# Side-chain changes in a nanobody designed against an acyl carrier protein

The starting design was a 119-residue nanobody that sat against a largely helical surface of an actinomycete acyl carrier protein. All structures and binding outcomes described here were predicted by computation, and none was measured.

Target sequence: MSENPVVRDVDTVNESEVFDGIVSMLAEMLAEFDVDPSEIGRDTEFHDDLEMESIDLVALSGLLRERWGDQVNFAQFIAGMELEQIMHVTVGQLVRFVVDSVNNPSPGGEDQP

Starting nanobody: QVQLVESGGGLVQAGGSLRLSCAASGSISNLIVSGWYRQAPGKQRELVATIYDDGETDYADSVKGRFTISRDNAKNTVYLQMNSLKPEDTAVYYCRHLRVASRVFRDYWGQGTQVTVSS

In silico complex, binder last:
Amino acid sequence: MSENPVVRDVDTVNESEVFDGIVSMLAEMLAEFDVDPSEIGRDTEFHDDLEMESIDLVALSGLLRERWGDQVNFAQFIAGMELEQIMHVTVGQLVRFVVDSVNNPSPGGEDQP
Amino acid sequence: QVQLVESGGGLVQAGGSLRLSCAASGSISNLIVSGWYRQAPGKQRELVATIYDDGETDYADSVKGRFTISRDNAKNTVYLQMNSLKPEDTAVYYCRHLRVASRVFRDYWGQGTQVTVSS
């Protein structure tokens, strides 16, 4: 009688769901540049591995906000990072940021009134 | 090379006010983040207040309601008005501008200004 499995919160996102979404966005954004989506992993660096420039990351931030809401604030993500960290940002780091933003909205905008 | 110069720090009694200024030596294009950061003894540097390119602002919980960030684009200056200061606000305060260059992000930091709040 083990009918009490770990209950998932259906109003949250997990890393796998967000990862797949981001990979889909990257595939669309980079369609003209022969990027193979199956080669994108959590350790993939936007700058060094995907050859994305800073303006491309800003464009991606718009897609994130469209998909997961205004709580996903890329400038806030960047504001918490030193420049060297920004230059080596990975897909996995962005996935974590989106998950955290959706599941734990900003202090002034948390979904727990 | 653009330089950021902070001013307005010093010693103040708890409950007092200070206004920090961060003047840039020239204009900086394509700013996405302007902000104030602080580092207390023995702690990592933390974000205090941010003003984004669209004018939206954000604050650390510990300063919300007491600190106000503002910007004067004509003077290339960002301000931090600090009211109701507490001993816990004692730190070196740094201003930062982060801009989007065509291929990379560029980061500008001030030298830091000491704020000491006595009880």
């Amino acid at each position: 009688m083990s009918e009490n499995p770990v209950v998932r919160d259906v109003d949250t996102v997990n890393e796998s769901e967000v990862f797949d979404g981001i990979v889909s966005m990257l595939a669309e954004m980079l369609a003209e540049f022969d990027v193979d989506p199956s080669e994108i992993g959590r350790d993939t660096e936007f700058h060094d591995d995907l050859e994305m420039e800073s303006i491309d990351l800003v464009a991606l931030s718009g897609l994130l906000r469209e998909r997961w809401g205004d709580q996903v604030n890329f400038a806030q993500f960047i504001a918490g990072m030193e420049l060297e960290q920004i230059m080596h940002v990975t897909v996995g780091q962005l996935v974590r940021f989106v998950v955290d933003s959706v599941n734990n909205p900003s202090p002034g905008g948390e979904d727990q009134p | 090379q653009v330089q950021l110069v902070e001013s307005g720090g010093g010693l103040v009694q708890a409950g007092g006010s200070l206004r920090l200024s961060c003047a840039a030596s020239g204009s900086i294009s394509n700013l996405i983040v302007s902000g104030w950061y602080r580092q207390a003894p023995g702690k990592q540097r933390e974000l205090v207040a941010t003003i984004y390119d669209d004018g939206e602002t954000d604050y650390a919980d510990s300063v919300k309601g007491r600190f106000t960030i503002s910007r004067d684009n004509a003077k290339n200056t960002v301000y931090l008005q600090m009211n109701s200061l507490k001993p816990e606000d004692t730190a070196v305060y740094y201003c930062r501008h982060l801009r989007v260059a065509s291929r990379v992000f560029r980061d500008y930091w001030g030298q830091g200004t000491q704020v000491t709040v006595s009880s």

Residues are numbered sequentially along each chain, not by an antibody scheme. The nanobody's third binding loop, CDR3, met target Glu53 and Ser54 and covered a hydrophobic patch formed by target Leu57, Phe74, Ile78, Leu83 and Ile86. CDR1 and CDR2 rested on the target helix bearing Ala75, Gln76 and Ala79. From the framework, Tyr37 hydrogen-bonded to the backbone of target Ala79, and Arg45 formed a salt bridge with target Glu82.

Each mutant was made from, and compared with, the best design so far, called the incumbent.

## 1. Valine in place of Phe105

In CDR3, Phe105 lay against target Ser54, Leu57, Phe74 and Ile86. The valine mutant was predicted to bind more weakly and had no reliable pose. Valine was probably too short to span the patch.

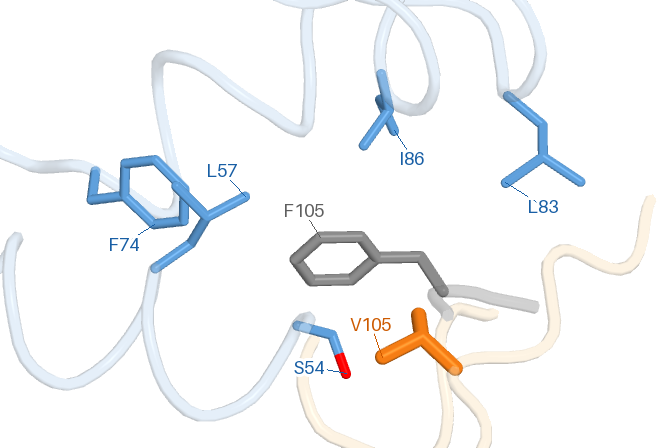
Valine (orange) in place of Phe105 (gray), overlaid on the incumbent's pose, with target Ser54, Leu57, Phe74 and Ile86 (blue). Throughout, dashed lines are the polar contacts of just the one model drawn; only those that persist from model to model count as bonds in the text.

## 2. Methionine in place of Arg103

Arg103, also in CDR3, touched target Glu53 and made a backbone-to-backbone hydrogen bond with target Ser54. Predicted affinity decreased, and the mutant's placement was uncertain. Methionine can make the same backbone bond, so losing a positive charge beside an acidic residue may have mattered.

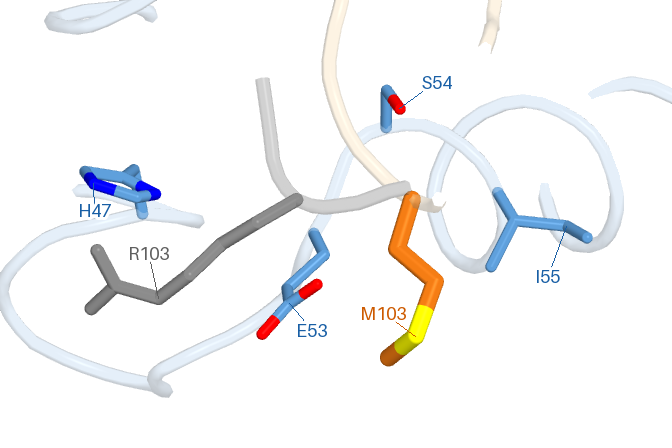
Methionine in place of Arg103, with target Glu53, Ser54 and Ile55.

## 3. Glutamate in place of Asp58

Asp58 of CDR2 hydrogen-bonded to target Gln76. The change was predicted to weaken binding and left the pose unresolved. Since the charge was preserved, the extra length may have disturbed the bond's geometry.

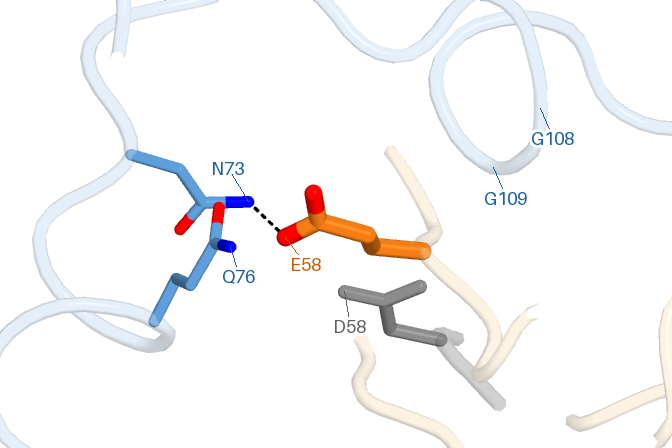
Glutamate in place of Asp58, with target Asn73 and Gln76.

## 4. Asparagine in place of Arg96

At the base of CDR3, Arg96 hydrogen-bonded to the backbone of target Ala79 and Met81. This mutant was predicted to bind worse, with no dependable pose. Asparagine can donate hydrogen bonds but probably lacked the reach.

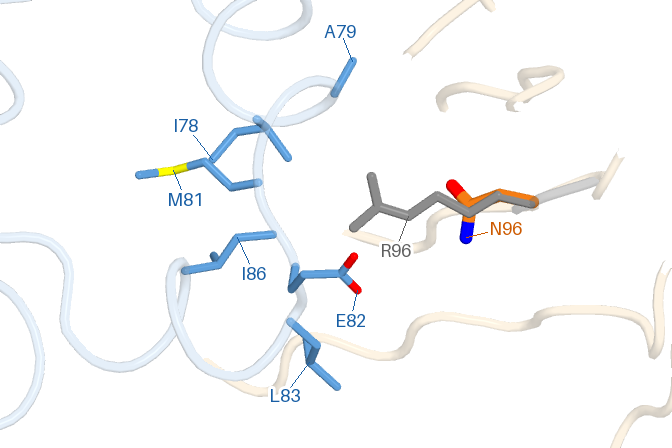
Asparagine in place of Arg96, overlaid on the incumbent's pose, with target Ala79 and Met81.

## 5. Tyrosine in place of Arg103

An aromatic ring replaced the arginine that contacted target Glu53 and Ser54. The modelled interface deteriorated, and the new contacts could not be trusted. Like methionine, tyrosine offered bulk without the positive charge that this site seemed to favor.

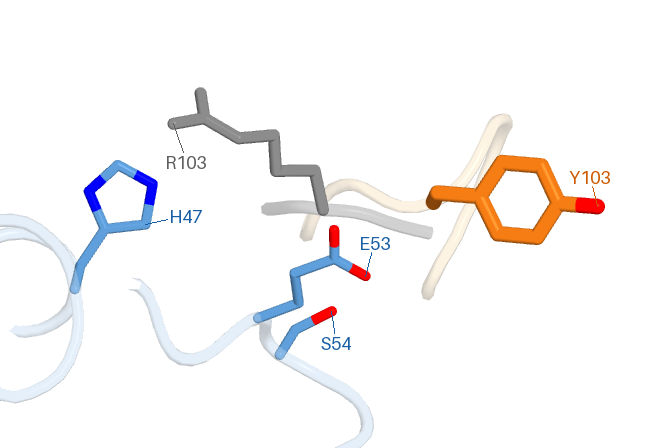
Tyrosine in place of Arg103, overlaid on the incumbent's pose, with target Glu53 and Ser54.

## 6. Isoleucine in place of Leu98

Leu98 of CDR3 rested on target Ile78 and Ile86. Its isomer was predicted to weaken binding, and no convincing pose emerged. Branching nearer the backbone may have fitted poorly despite the similar hydrophobicity.

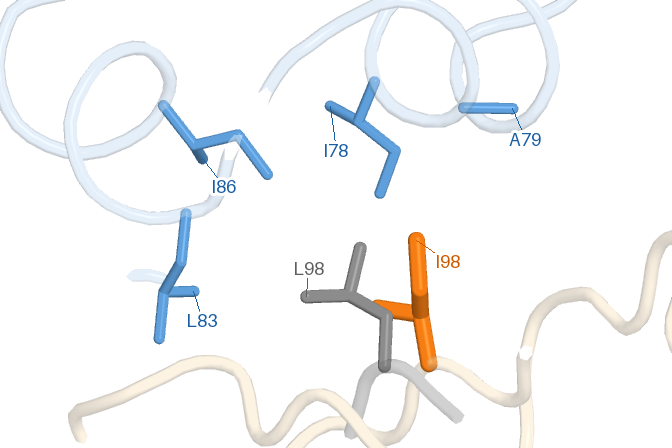
Isoleucine in place of Leu98, with target Ile78 and Ile86.

## 7. Phenylalanine in place of Arg96

A nonpolar ring replaced the arginine bonded to the backbone of target Ala79 and Met81. Predicted affinity decreased, leaving the starting design still the incumbent. The pose was uncertain, but the ring's inability to donate those hydrogen bonds was a likely cause.

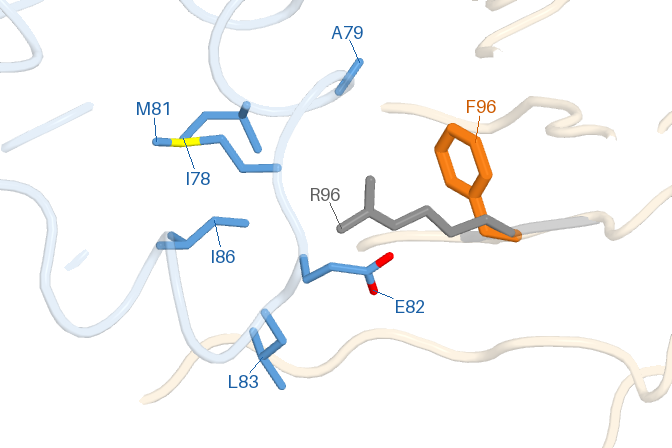
Phenylalanine in place of Arg96, overlaid on the incumbent's pose, with target Ala79 and Met81.

## 8. Phenylalanine in place of Val33

Val33 of CDR1 touched target Ala75 and Ala79. The mutant was predicted to bind far more tightly and became the incumbent. Phe33 lay against target Ile78 and Ala79, suggesting that the small alanines left room for a ring to reach the hydrophobic patch.

CDR3 contacts shifted too. Arg103 gained packing and a backbone hydrogen bond with target Ile55, plus a salt bridge with target Asp56. Meanwhile, Leu98 lost contact with target Ile86, and Val104 lost its backbone hydrogen bond to target Ser54.

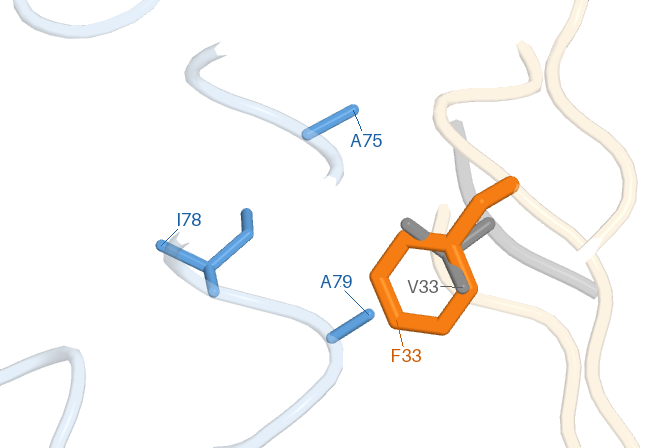
Phenylalanine in place of Val33, with target Ala75, Ile78 and Ala79.

## 9. Tryptophan in place of Arg96

In the new incumbent, Arg96 still bonded to the backbone of target Ala79 and Met81. The tryptophan mutant was predicted to bind far worse and could not be placed reliably. Its rigid ring probably could not reproduce arginine's hydrogen-bond geometry.

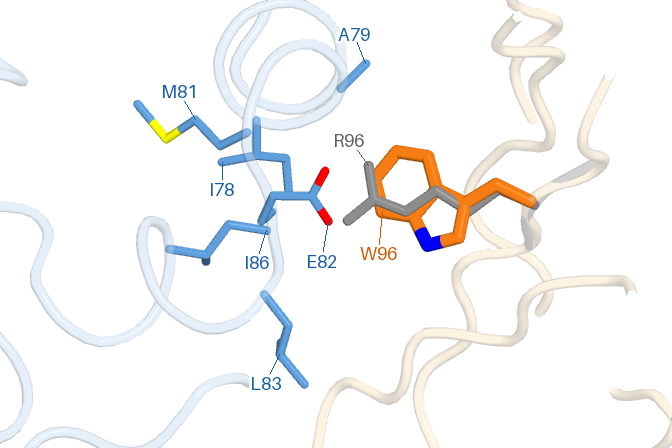
Tryptophan in place of Arg96, overlaid on the incumbent's pose, with target Ala79 and Met81.

## 10. Isoleucine in place of Val100

Val100 of CDR3 touched target Ile55 in the incumbent. The modelled interface improved, and the change was carried forward. Ile100 contacted target Ser54, Ile55 and Val58, so its additional carbon plausibly buried more of that helix.

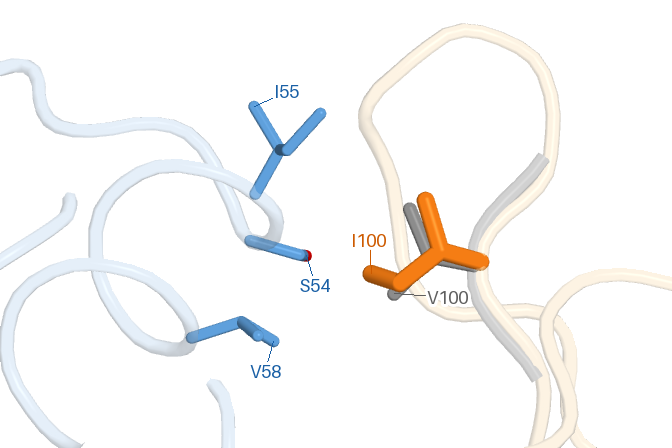
Isoleucine in place of Val100, with target Ser54, Ile55 and Val58.

## 11. Arginine in place of Tyr52

Tyr52 of CDR2 lay over target Ala75 and Gln76. Predicted affinity was essentially unchanged, and the incumbent stood. Arg52 kept only the alanine contact and approached the like-charged target Arg65. Elsewhere, binder Ile32 moved from target Ala75 to Val58, while binder Thr50 gained a hydrogen bond and Asp58 gained packing with target Gln76. Gains and losses may have cancelled.

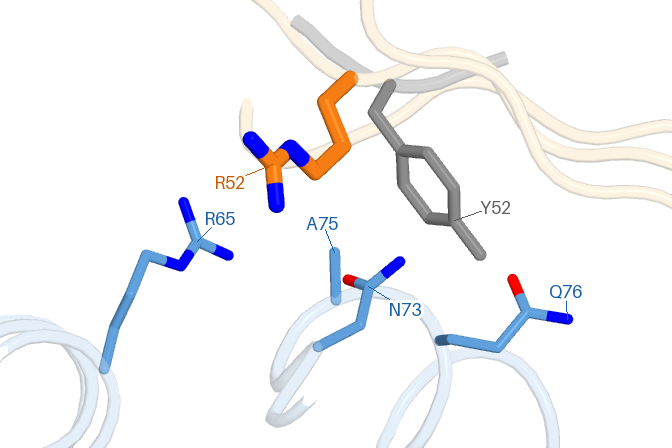
Arginine in place of Tyr52, with target Arg65, Ala75 and Gln76.

## 12. Lysine in place of Leu98

Leu98 rested against target Ile78. With lysine, the nanobody was predicted to bind much more weakly and lacked a trustworthy pose. Burying a charge against the hydrophobic patch was probably costly.

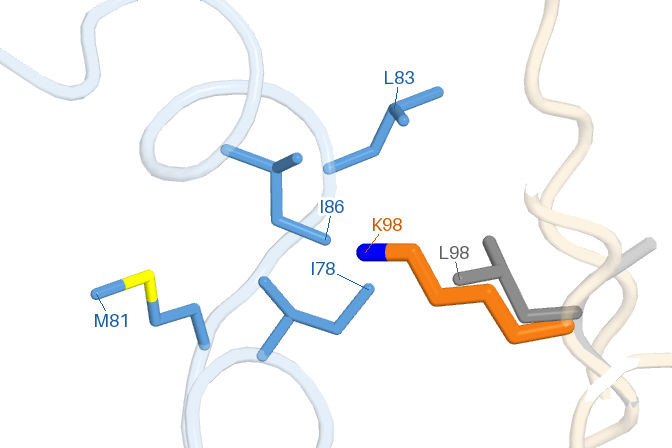
Lysine in place of Leu98, overlaid on the incumbent's pose, with target Ile78, Leu83 and Ile86.

## 13. Phenylalanine in place of Tyr52

This change removed the hydroxyl from the ring touching target Ala75 and Gln76. The mutant was predicted to bind about equally well and was not adopted. Phe52 kept both contacts and added target Asn73, suggesting that the hydroxyl contributed little.

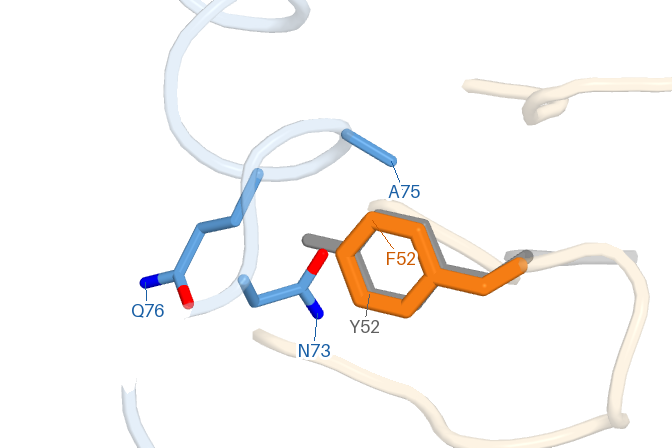
Phenylalanine in place of Tyr52, with target Asn73, Ala75 and Gln76.

## 14. Tyrosine in place of Phe33, leucine in place of Arg96 and glutamate in place of Leu98

Phe33 touched target Ile78 and Ala79, Arg96 bonded to the backbone of target Ala79 and Met81, and Leu98 contacted target Ile78. Predicted affinity decreased sharply, with no credible pose. Lost hydrogen bonds and a charge beside the hydrophobic patch were both plausible causes, but the individual effects could not be separated.

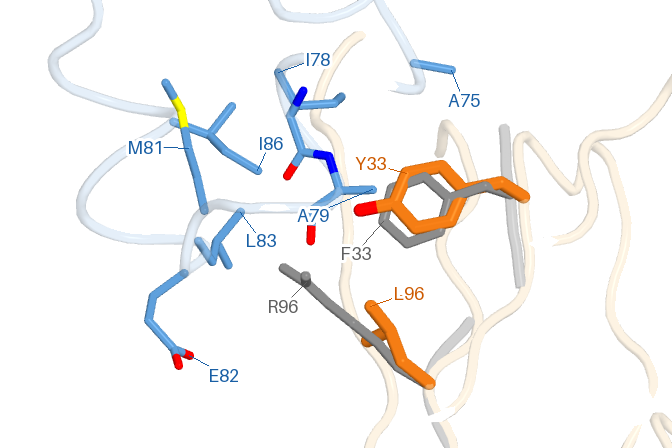
Leucine in place of Arg96 and tyrosine in place of Phe33, overlaid on the incumbent's pose, with target Ile78, Ala79 and Met81.

## 15. Serine in place of Arg103, arginine in place of Val104 and glycine in place of Arg106

Arg103 formed salt bridges with target Glu53 and Asp56 and backbone bonds with target Ser54 and Ile55. Val104 only grazed target Ser54, and Arg106 had no persistent contact. The modelled interface deteriorated greatly.

Ser103 still touched target Glu53 and bonded to Ser54, but the salt bridges and the contacts with target Ile55 disappeared. Arg104 gained a backbone bond to target Ser54, Phe105 gained contact with target Leu57, and Gly106 remained unengaged. The losses at position 103 may have dominated, although glycine could also have loosened CDR3.

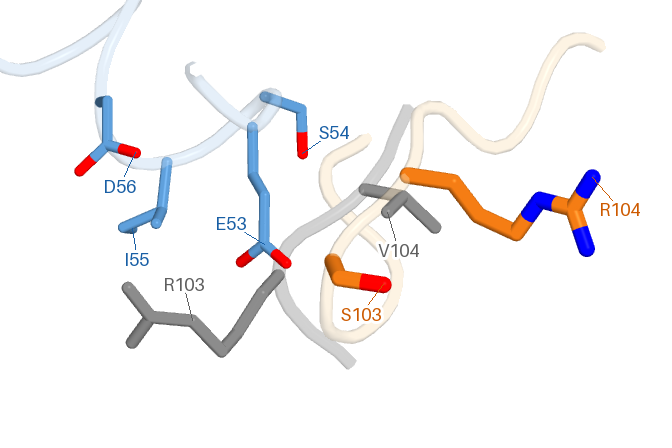
Serine in place of Arg103 and arginine in place of Val104, with target Glu53, Ser54, Ile55 and Asp56.

## 16. Glycine in place of Glu56, leucine in place of Arg99 and alanine in place of Arg106

Glu56 of CDR2 and Arg99 and Arg106 of CDR3 all lacked lasting contact with the target. Together, the changes were predicted to strengthen binding, and this mutant became the incumbent. The new residues made no consistent contact either, so the contacts did not explain the gain, and no single change could be credited.

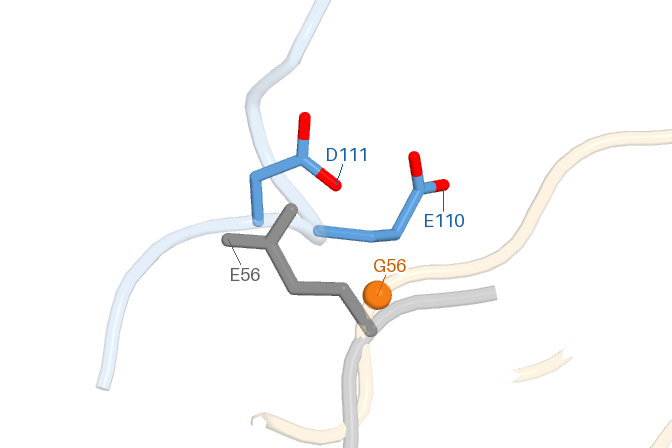
Glycine in place of Glu56, with target Glu110 and Asp111.

## 17. Lysine in place of Tyr52, arginine in place of Gly56 and tryptophan in place of Phe105

Tyr52 covered target Asn73, Ala75 and Gln76, while Gly56 had no regular partner. Phe105 touched target Ser54, Ile78 and Ile86, with a backbone hydrogen bond to the serine. The mutant was predicted to bind far worse, and its pose was unresolved. Tryptophan may have crowded the hydrophobic patch, though the added CDR2 charges could also have contributed.

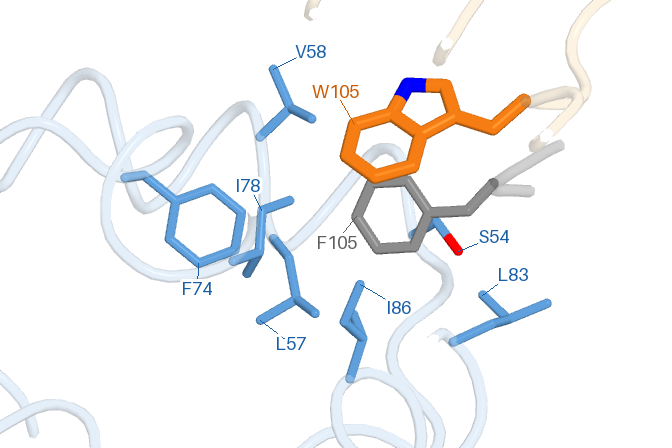
Tryptophan in place of Phe105, overlaid on the incumbent's pose, with target Ser54, Ile78 and Ile86.

## 18. Methionine in place of Phe33

Phe33 lay against target Ile78 and Ala79. The mutant was predicted to bind more weakly, and the incumbent was retained. Met33 touched only target Ala79, suggesting that a flexible chain filled this space less well than the ring.

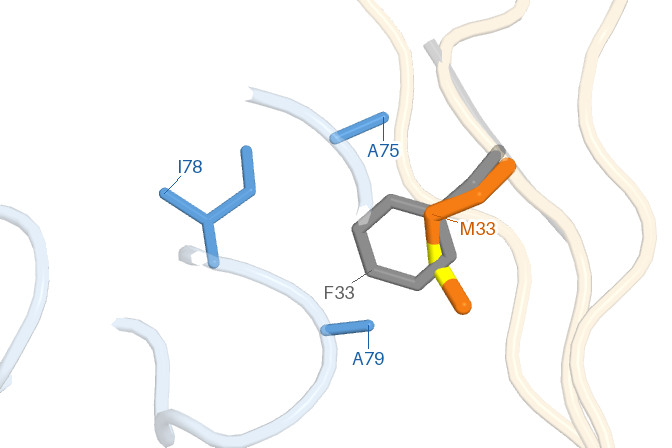
Methionine in place of Phe33, with target Ala75, Ile78 and Ala79.

## The final design

Mutant 16 was the best design overall and was predicted to bind far more tightly than the starting nanobody. It carried five changes, giving Phe33, Gly56, Leu99, Ile100 and Ala106.

Final nanobody: QVQLVESGGGLVQAGGSLRLSCAASGSISNLIFSGWYRQAPGKQRELVATIYDDGGTDYADSVKGRFTISRDNAKNTVYLQMNSLKPEDTAVYYCRHLLIASRVFADYWGQGTQVTVSS

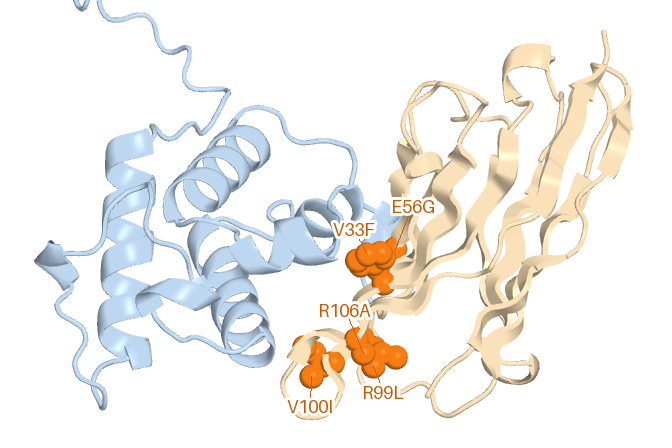
The final complex, with the target in pale blue, the nanobody in pale orange and the changed side chains as orange spheres.

## What the predictions favored

Against this target, the predictions favored closely fitted hydrophobic side chains: Phe33, Leu98 and Phe105 around target Ile78, and Ile100 beside target Val58. They also favored polar anchors of suitable length, with Arg96 reaching the backbone of target Ala79 and Met81, Arg103 beside the acidic target Glu53, and Asp58 bonding to target Gln76. Framework Tyr37 and Arg45 kept their contacts but were never varied.

Binder position 52 tolerated arginine or phenylalanine, and positions 56, 99 and 106 benefited as a group. The changes to avoid, according to the predictions, were removing arginine at 96 or 103, introducing charge or different branching at 98, lengthening Asp58, and replacing the rings at 33 or 105 with smaller side chains.